A tryptophan sits at the heart of this site on mitochondrial apoptogenic protein 1 from Aculeata, among helices rich in aromatic side chains and beside a proline-rich loop. The binder is a 90-residue miniprotein.

Target sequence: MTNIVLQNHRVKYLTKLCRPFSMKREDLQGNRRLHPPDTIGPPDPVSNLRPIVFARPAKETYLQKRYRELRDETQQWNHAFWSKHNTSFVEERKQFQESLKAQGKITLNADDMSVFYKRFLDKNWQSHVSYNIAWYKRNVQILLFGIAAKISQFKFKEKVS

Starting binder sequence: DRRRREREELFERIDEFLDALLDLRRLRRRHGDGFSEDDRREFSRALSRAYEEYERLIEAFRDVAGDDEAAYRLGQFFQSQFYLATRSFF

Predicted structure:
Amino acid sequence: MTNIVLQNHRVKYLTKLCRPFSMKREDLQGNRRLHPPDTIGPPDPVSNLRPIVFARPAKETYLQKRYRELRDETQQWNHAFWSKHNTSFVEERKQFQESLKAQGKITLNADDMSVFYKRFLDKNWQSHVSYNIAWYKRNVQILLFGIAAKISQFKFKEKVS
Amino acid sequence: DRRRREREELFERIDEFLDALLDLRRLRRRHGDGFSEDDRREFSRALSRAYEEYERLIEAFRDVAGDDEAAYRLGQFFQSQFYLATRSFF
Repeated sequence: MTNIVLQNHRVKYLTKLCRPFSMKREDLQGNRRLHPPDTIGPPDPVSNLRPIVFARPAKETYLQKRYRELRDETQQWNHAFWSKHNTSFVEERKQFQESLKAQGKITLNADDMSVFYKRFLDKNWQSHVSYNIAWYKRNVQILLFGIAAKISQFKFKEKVS
Repeated sequence: DRRRREREELFERIDEFLDALLDLRRLRRRHGDGFSEDDRREFSRALSRAYEEYERLIEAFRDVAGDDEAAYRLGQFFQSQFYLATRSFF
């Protein structure tokens, strides 16, 4: 209910008694200004990840701030990993293909390319395991901070009203 | 109509990609240490196909006009899991 109501956000917006002109802004679609959504940009051509600009609530609790900071730090970490990884993959694939062509292979088939793919997987195995462990740990942390931040918003709203 | 075709193409890419991964898993499960030369060649083709389908899938997710967070997160999930999952079949 709350996300549908938050996308309409009209219940929480309408119950703000400290802003009488909020009703005028609601009529003028001012609803966007009270709870702006995160902005998702186009995918980065190297990392394949979309940058997200995380919205700042007008009144951020401590936990809401930590939640936003954690998501931003995780996004930067994730982008850095995949940018480095994908750049290495493309460069190493190119070098492998050039080395086979220098040995007289003009056309590379699936058997040839599978040698590179296996080598790359074996070489980067520990990095992929470490990344996935860190990624899941960060996602769990984000989930927990998201719950805590939501609870803090709810307690703050009850205290103000 | 256009969104429908984009969704259908994306699901087709997902199906082709999952089929490639299942082929890798099936070939690995058939043999511990006893790969015949034909089995090894078949596995090599399946590995290369998995990479080709993976790249097509990632491109399909990038090209979806989905400002849709769900499409973005699903593409991010496939990227994050591809290399580890593929390596686990060796």

That tryptophan is the target's Trp82, which meets Gln79 and Tyr83 on the binder's third helix. The binder's second helix supplies most of the remaining contacts. All structures and outcomes here are computed, with each effect judged at a predicted interface rather than measured. Each design mutates the parent sequence, meaning the best binder so far, and is compared with it.

## Design 1: Y83T

Y83T, in helix 3, is predicted to be very harmful. The binder's tyrosine nestles among the target's Trp82, His85, Phe120, Leu121 and His128. Threonine keeps only Trp82 and His128, while adding a hydrogen bond to target Asn132. The binder also shifts, and its Gln79 and Gln81 lose hydrogen bonds. A short side chain probably cannot fill this aromatic pocket.

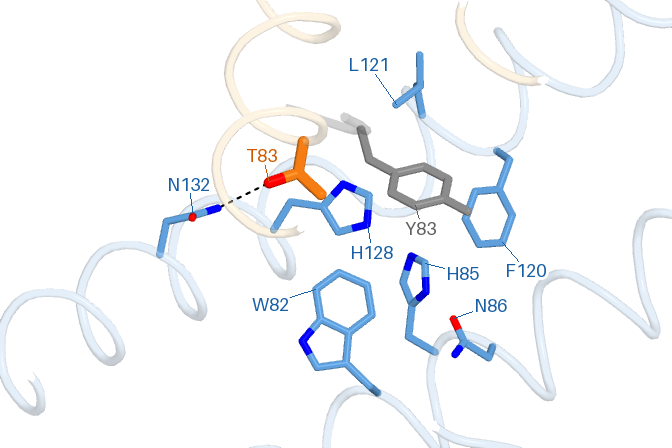
Y83T, with the old side chain in gray, the new one in orange, and target residues including Trp82, His85 and His128 in blue. In every panel, a dashed line is a polar contact in that particular model; a bond that most other predictions lack is treated as absent in the text.

## Design 2: S48W and F90D

Pairing S48W in helix 2 with F90D at the binder's C-terminus is predicted to be strongly harmful. In the parent sequence, Ser48 hydrogen-bonds to the target backbone at Ala110 and Ser114, while Phe90 rests on target Lys118 and Leu121. The variant cannot be placed reliably on the target. Crowding by tryptophan, loss of nonpolar packing, or both could be responsible.

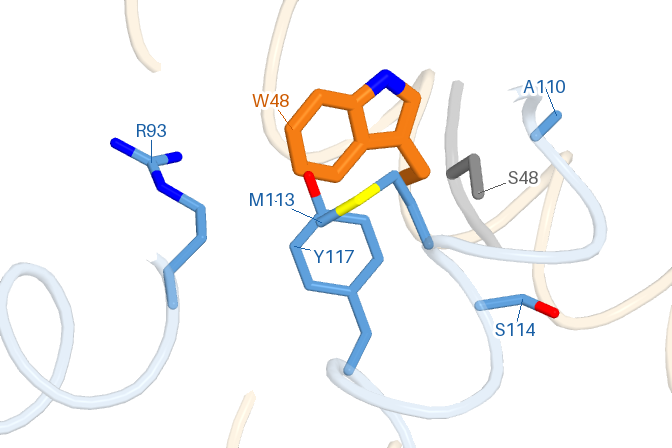
S48W, overlaid on the parent's pose, near target Ala110, Met113, Ser114 and Tyr117.

## Design 3: R62W

The helix 2 mutation R62W is predicted to be very harmful. Arginine lies against Pro43 and Asn48 in the target's loop and hydrogen-bonds to Asn48. Tryptophan reaches Leu49 and Arg50 there as well, but the binder moves and its Glu55 loses a salt bridge to target Arg93. The extra local contact seems to come at the expense of the wider fit.

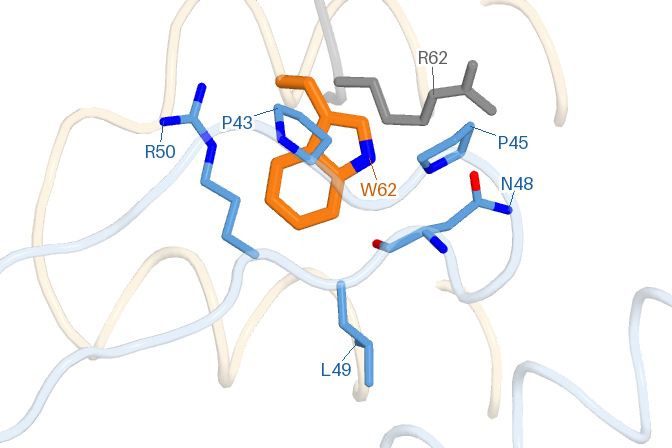
R62W beside target Pro43, Asn48, Leu49 and Arg50.

## Design 4: E69F and S80V

Together, E69F and S80V in helix 3 are predicted to be highly harmful. Phenylalanine settles against target Ile40, which glutamate only grazes. Valine trades serine's backbone hydrogen bond to target Asn132 for packing against Trp82, Tyr131 and Trp135. Elsewhere, binder Arg62 and Thr86 lose packing contacts, so the added bulk may disturb how the binder sits. Neither mutation can be singled out.

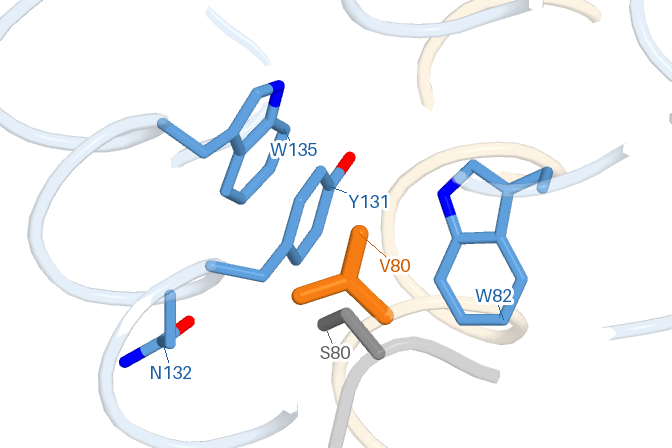
S80V among target Trp82, Tyr131, Asn132 and Trp135.

## Design 5: F11R

F11R, in helix 1, is predicted to be helpful. Neither phenylalanine nor arginine makes lasting contact with the target here, so the contacts do not explain the gain. An indirect effect on the binder's own helical bundle is possible. F11R joins the parent sequence.

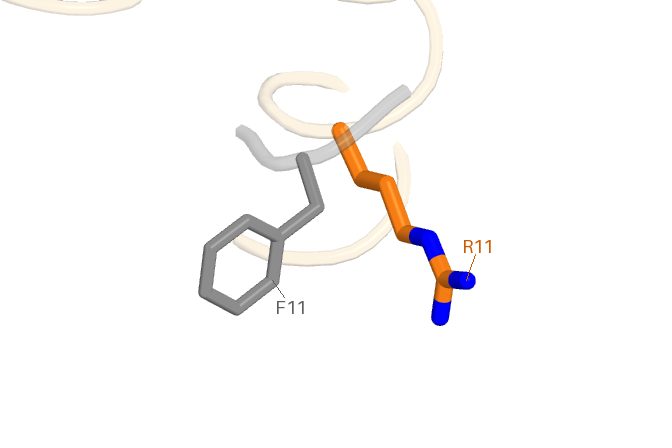
F11R, with no target residue near enough to be drawn.

## Design 6: R62Y and S80Y

Introducing two tyrosines, R62Y and S80Y, is predicted to be severely harmful. The parent's Arg62 hydrogen-bonds to target Asn48, and the backbone of its Ser80 to target Asn132. No dependable complex emerges for the variant, so its contacts are unknown. Either ring might be hard to accommodate where a flexible or small residue sat.

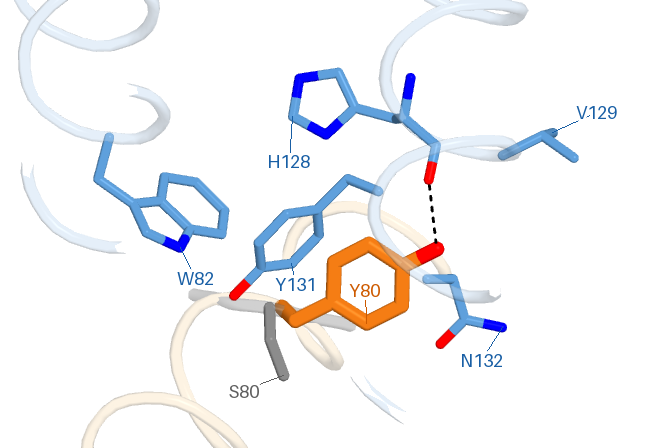
S80Y near target Trp82, His128, Tyr131 and Asn132.

## Design 7: I58M

In helix 2, I58M is predicted to be harmless, with no real gain. Methionine leans on target Asn48 just as isoleucine does, while binder Gln79 takes over from Arg62 in packing against that asparagine. Either medium-sized nonpolar side chain appears adequate. The parent sequence keeps Ile58.

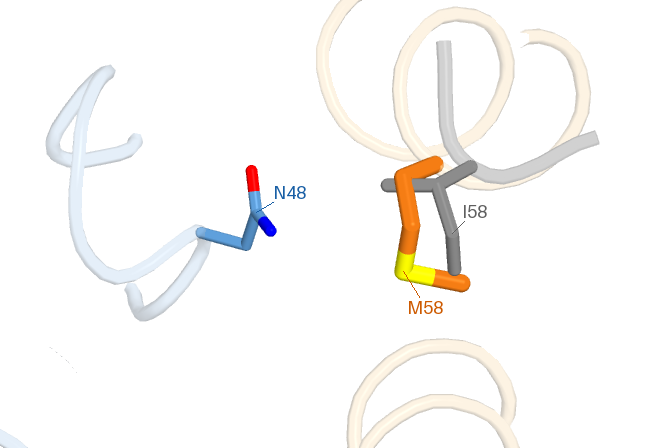
I58M next to target Asn48.

## Design 8: R45N and R62E

Replacing two helix 2 arginines, through R45N and R62E, is predicted to be very harmful. In the parent sequence, Arg45 touches target Ala110, and Arg62 lies along the loop at target Pro43 and Asn48. The variant's placement is uncertain. Glutamate would bring negative charge near target Asp44, a plausible source of repulsion, although R45N may contribute too.

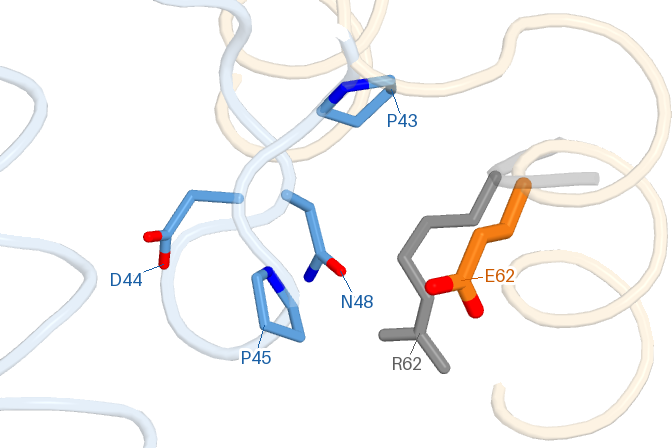
R62E, overlaid on the parent's pose, near target Pro43, Asp44, Pro45 and Asn48.

## Design 9: R62Y

On its own, R62Y is predicted to be strongly harmful. Arginine's contacts with target Pro43 and Asn48 give way to a complex too uncertain to interpret, so this mutation could by itself account for design 6. With tryptophan also faring poorly, and glutamate doing so in a pair, the target loop seems to prefer a flexible, positively charged hydrogen-bond donor.

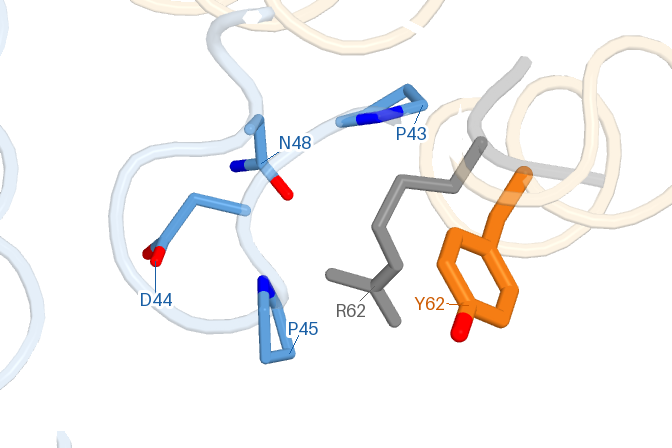
R62Y, overlaid on the parent's pose, beside target Pro43, Asp44, Pro45 and Asn48.

## Design 10: S48I and R87L

The combination of S48I in helix 2 and R87L in helix 3 is predicted to be highly harmful. The parent's Arg87 stretches across target Leu121 and Trp125 and forms a salt bridge with Asp122. Leucine cannot make that bridge, and isoleucine lacks the hydroxyl of binder Ser48. With no trustworthy model of the complex, either loss, or isoleucine's bulk, remains a possible cause.

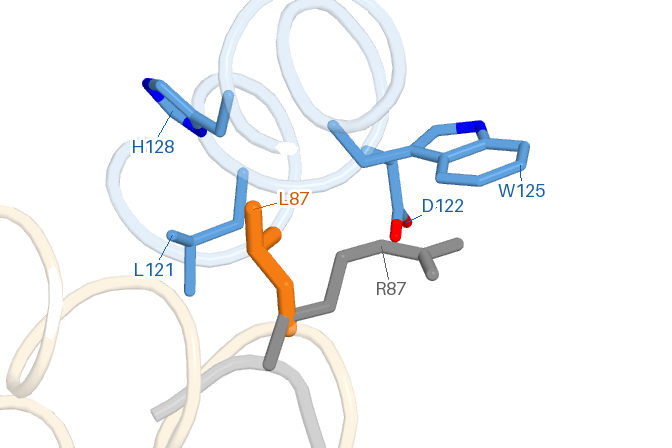
R87L, overlaid on the parent's pose, near target Leu121, Asp122, Trp125 and His128.

## Design 11: S80L

S80L is predicted to be severely harmful. The parent's serine sits close enough for its backbone to hydrogen-bond to target Asn132, whereas the leucine variant finds no convincing position on the target. Valine and tyrosine here also belong to poor designs. Space is probably too tight for a larger hydrophobic residue, despite the target's surrounding aromatic rings.

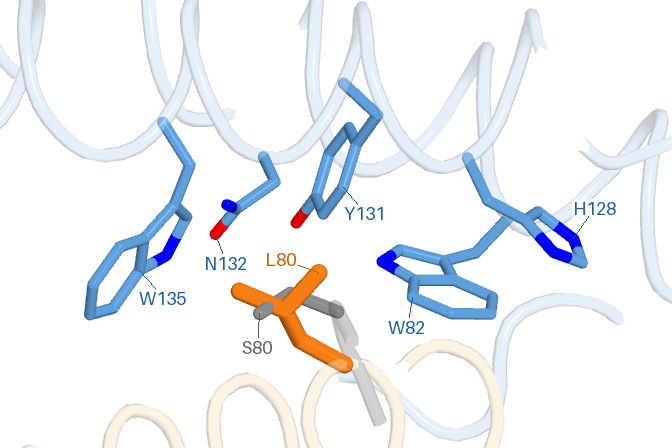
S80L among target Trp82, Tyr131, Asn132 and Trp135.

## Design 12: S48V and A65P

S48V, combined with A65P in the loop after helix 2, is predicted to be harmless, leaving the result about level. Valine gives up serine's hydrogen bonds but fits against target Ala110, Met113, Ser114 and Tyr117 as the binder shifts. Proline, like alanine, only brushes target Arg50. Compact nonpolar packing may compensate for the lost bonds. Neither mutation is kept.

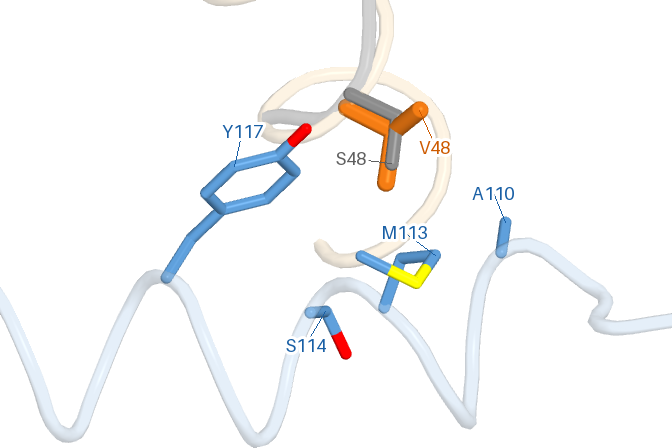
S48V, with the parent overlaid on the new pose, near target Ala110, Met113, Ser114 and Tyr117.

## Design 13: Y51E

The mutation Y51E, in helix 2, is predicted to be very harmful. Tyrosine occupies a hydrophobic patch formed by target Phe89, Tyr117 and Leu121, and with glutamate the binder has no well-defined placement. The likely reason is the cost of stripping water from a charged group among nonpolar neighbors.

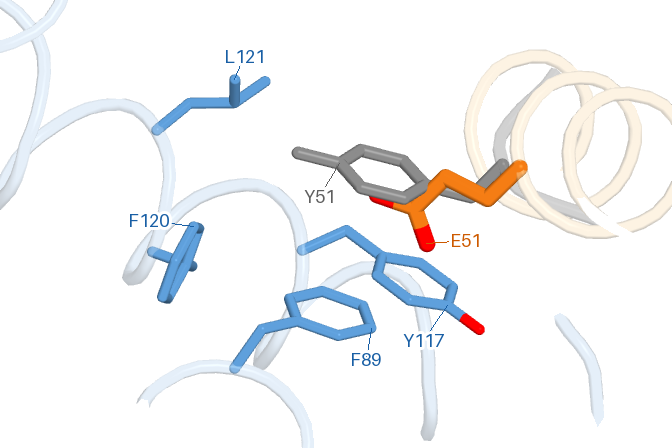
Y51E, overlaid on the parent's pose, facing target Phe89, Tyr117, Phe120 and Leu121.

## Design 14: R45K and Y51I

Making R45K and Y51I together is predicted to be harmless, though no improvement. Lysine preserves arginine's contact with target Ala110. Isoleucine retains only target Tyr117 of the tyrosine's partners, and binder Tyr83 loses touch with target Phe120, while binder Ser44 gains contact with target Asp111. The patch apparently tolerates a smaller residue if it is nonpolar. The parent sequence is unchanged.

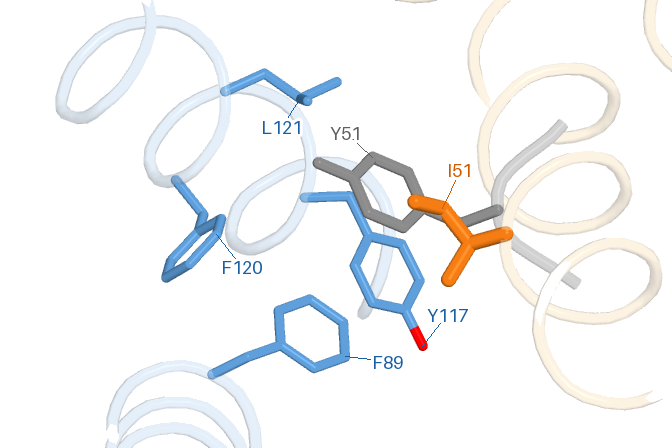
Y51I near target Phe89, Tyr117, Phe120 and Leu121.

## Design 15: Y51F and L84V

Y51F, paired with L84V in helix 3, is predicted to be helpful. Phenylalanine keeps tyrosine's contacts with target Phe89, Tyr117 and Leu121. Valine, like leucine, meets target His128 and Val129, but exchanges Asn132 for Trp125. Shedding a hydroxyl in a hydrophobic patch and finding a less polar neighbor could each help, though their contributions cannot be separated. Both mutations enter the parent sequence.

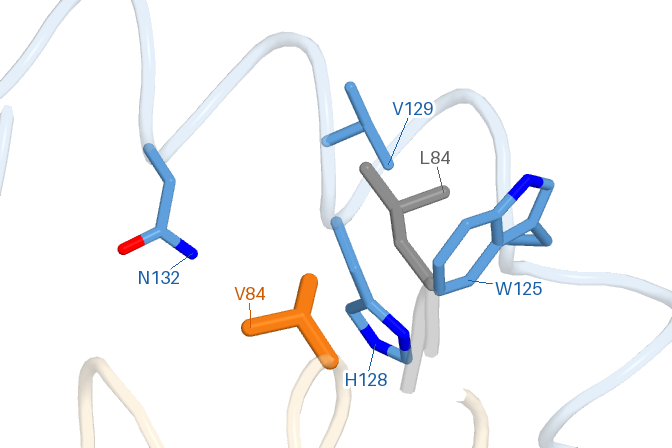
L84V beside target Trp125, His128, Val129 and Asn132.

## Design 16: L22S

In helix 1, L22S is predicted to be harmless, making little difference. Neither side chain consistently reaches the target. Binder Arg62 gains a hydrogen bond to the backbone of target Pro45 without evident benefit, and the mutation is not carried forward.

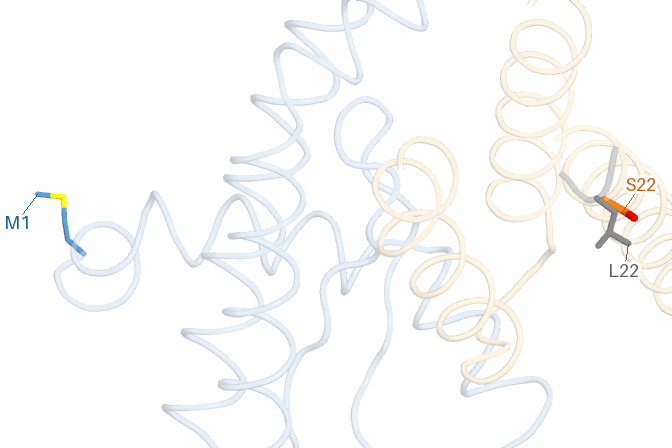
L22S with target Met1.

## What the target wants from a binder

The best design carries F11R, Y51F and L84V. It is predicted to be far better than the starting binder, and its interface is modelled with confidence.

Final binder sequence: DRRRREREELRERIDEFLDALLDLRRLRRRHGDGFSEDDRREFSRALSRAFEEYERLIEAFRDVAGDDEAAYRLGQFFQSQFYVATRSFF

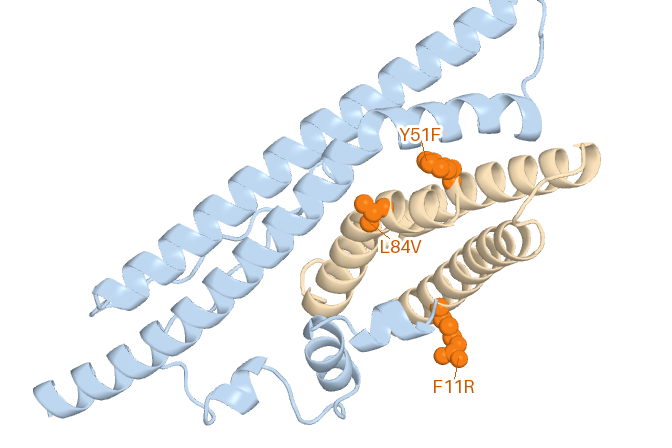
The final complex, with the target in pale blue, the binder in pale orange and the mutated side chains as orange spheres.

The predictions favor a hydrophobic center built from the binder's second and third helices. Position 83 needs a large ring such as tyrosine for the pocket at target Trp82. Position 51 suits a hydrophobic residue against target Phe89, Tyr117 and Leu121, with phenylalanine doing best when accompanied by valine at binder position 84.

Around that center, the predictions favor binder Arg62 against the target loop and a small serine at position 80 beside target Asn132. Binder position 48 accepts serine or, in the pair tested, valine. Binder Arg87, which bridges to target Asp122, and binder Phe90 look worth keeping, although each is changed only alongside position 48.

The changes to avoid, on these predictions, are shrinking binder Tyr83, burying a negative charge at position 51, placing a ring at position 62 and adding hydrophobic bulk at position 80. New contacts at one position appear to be worth little if they unsettle the rest of the interface.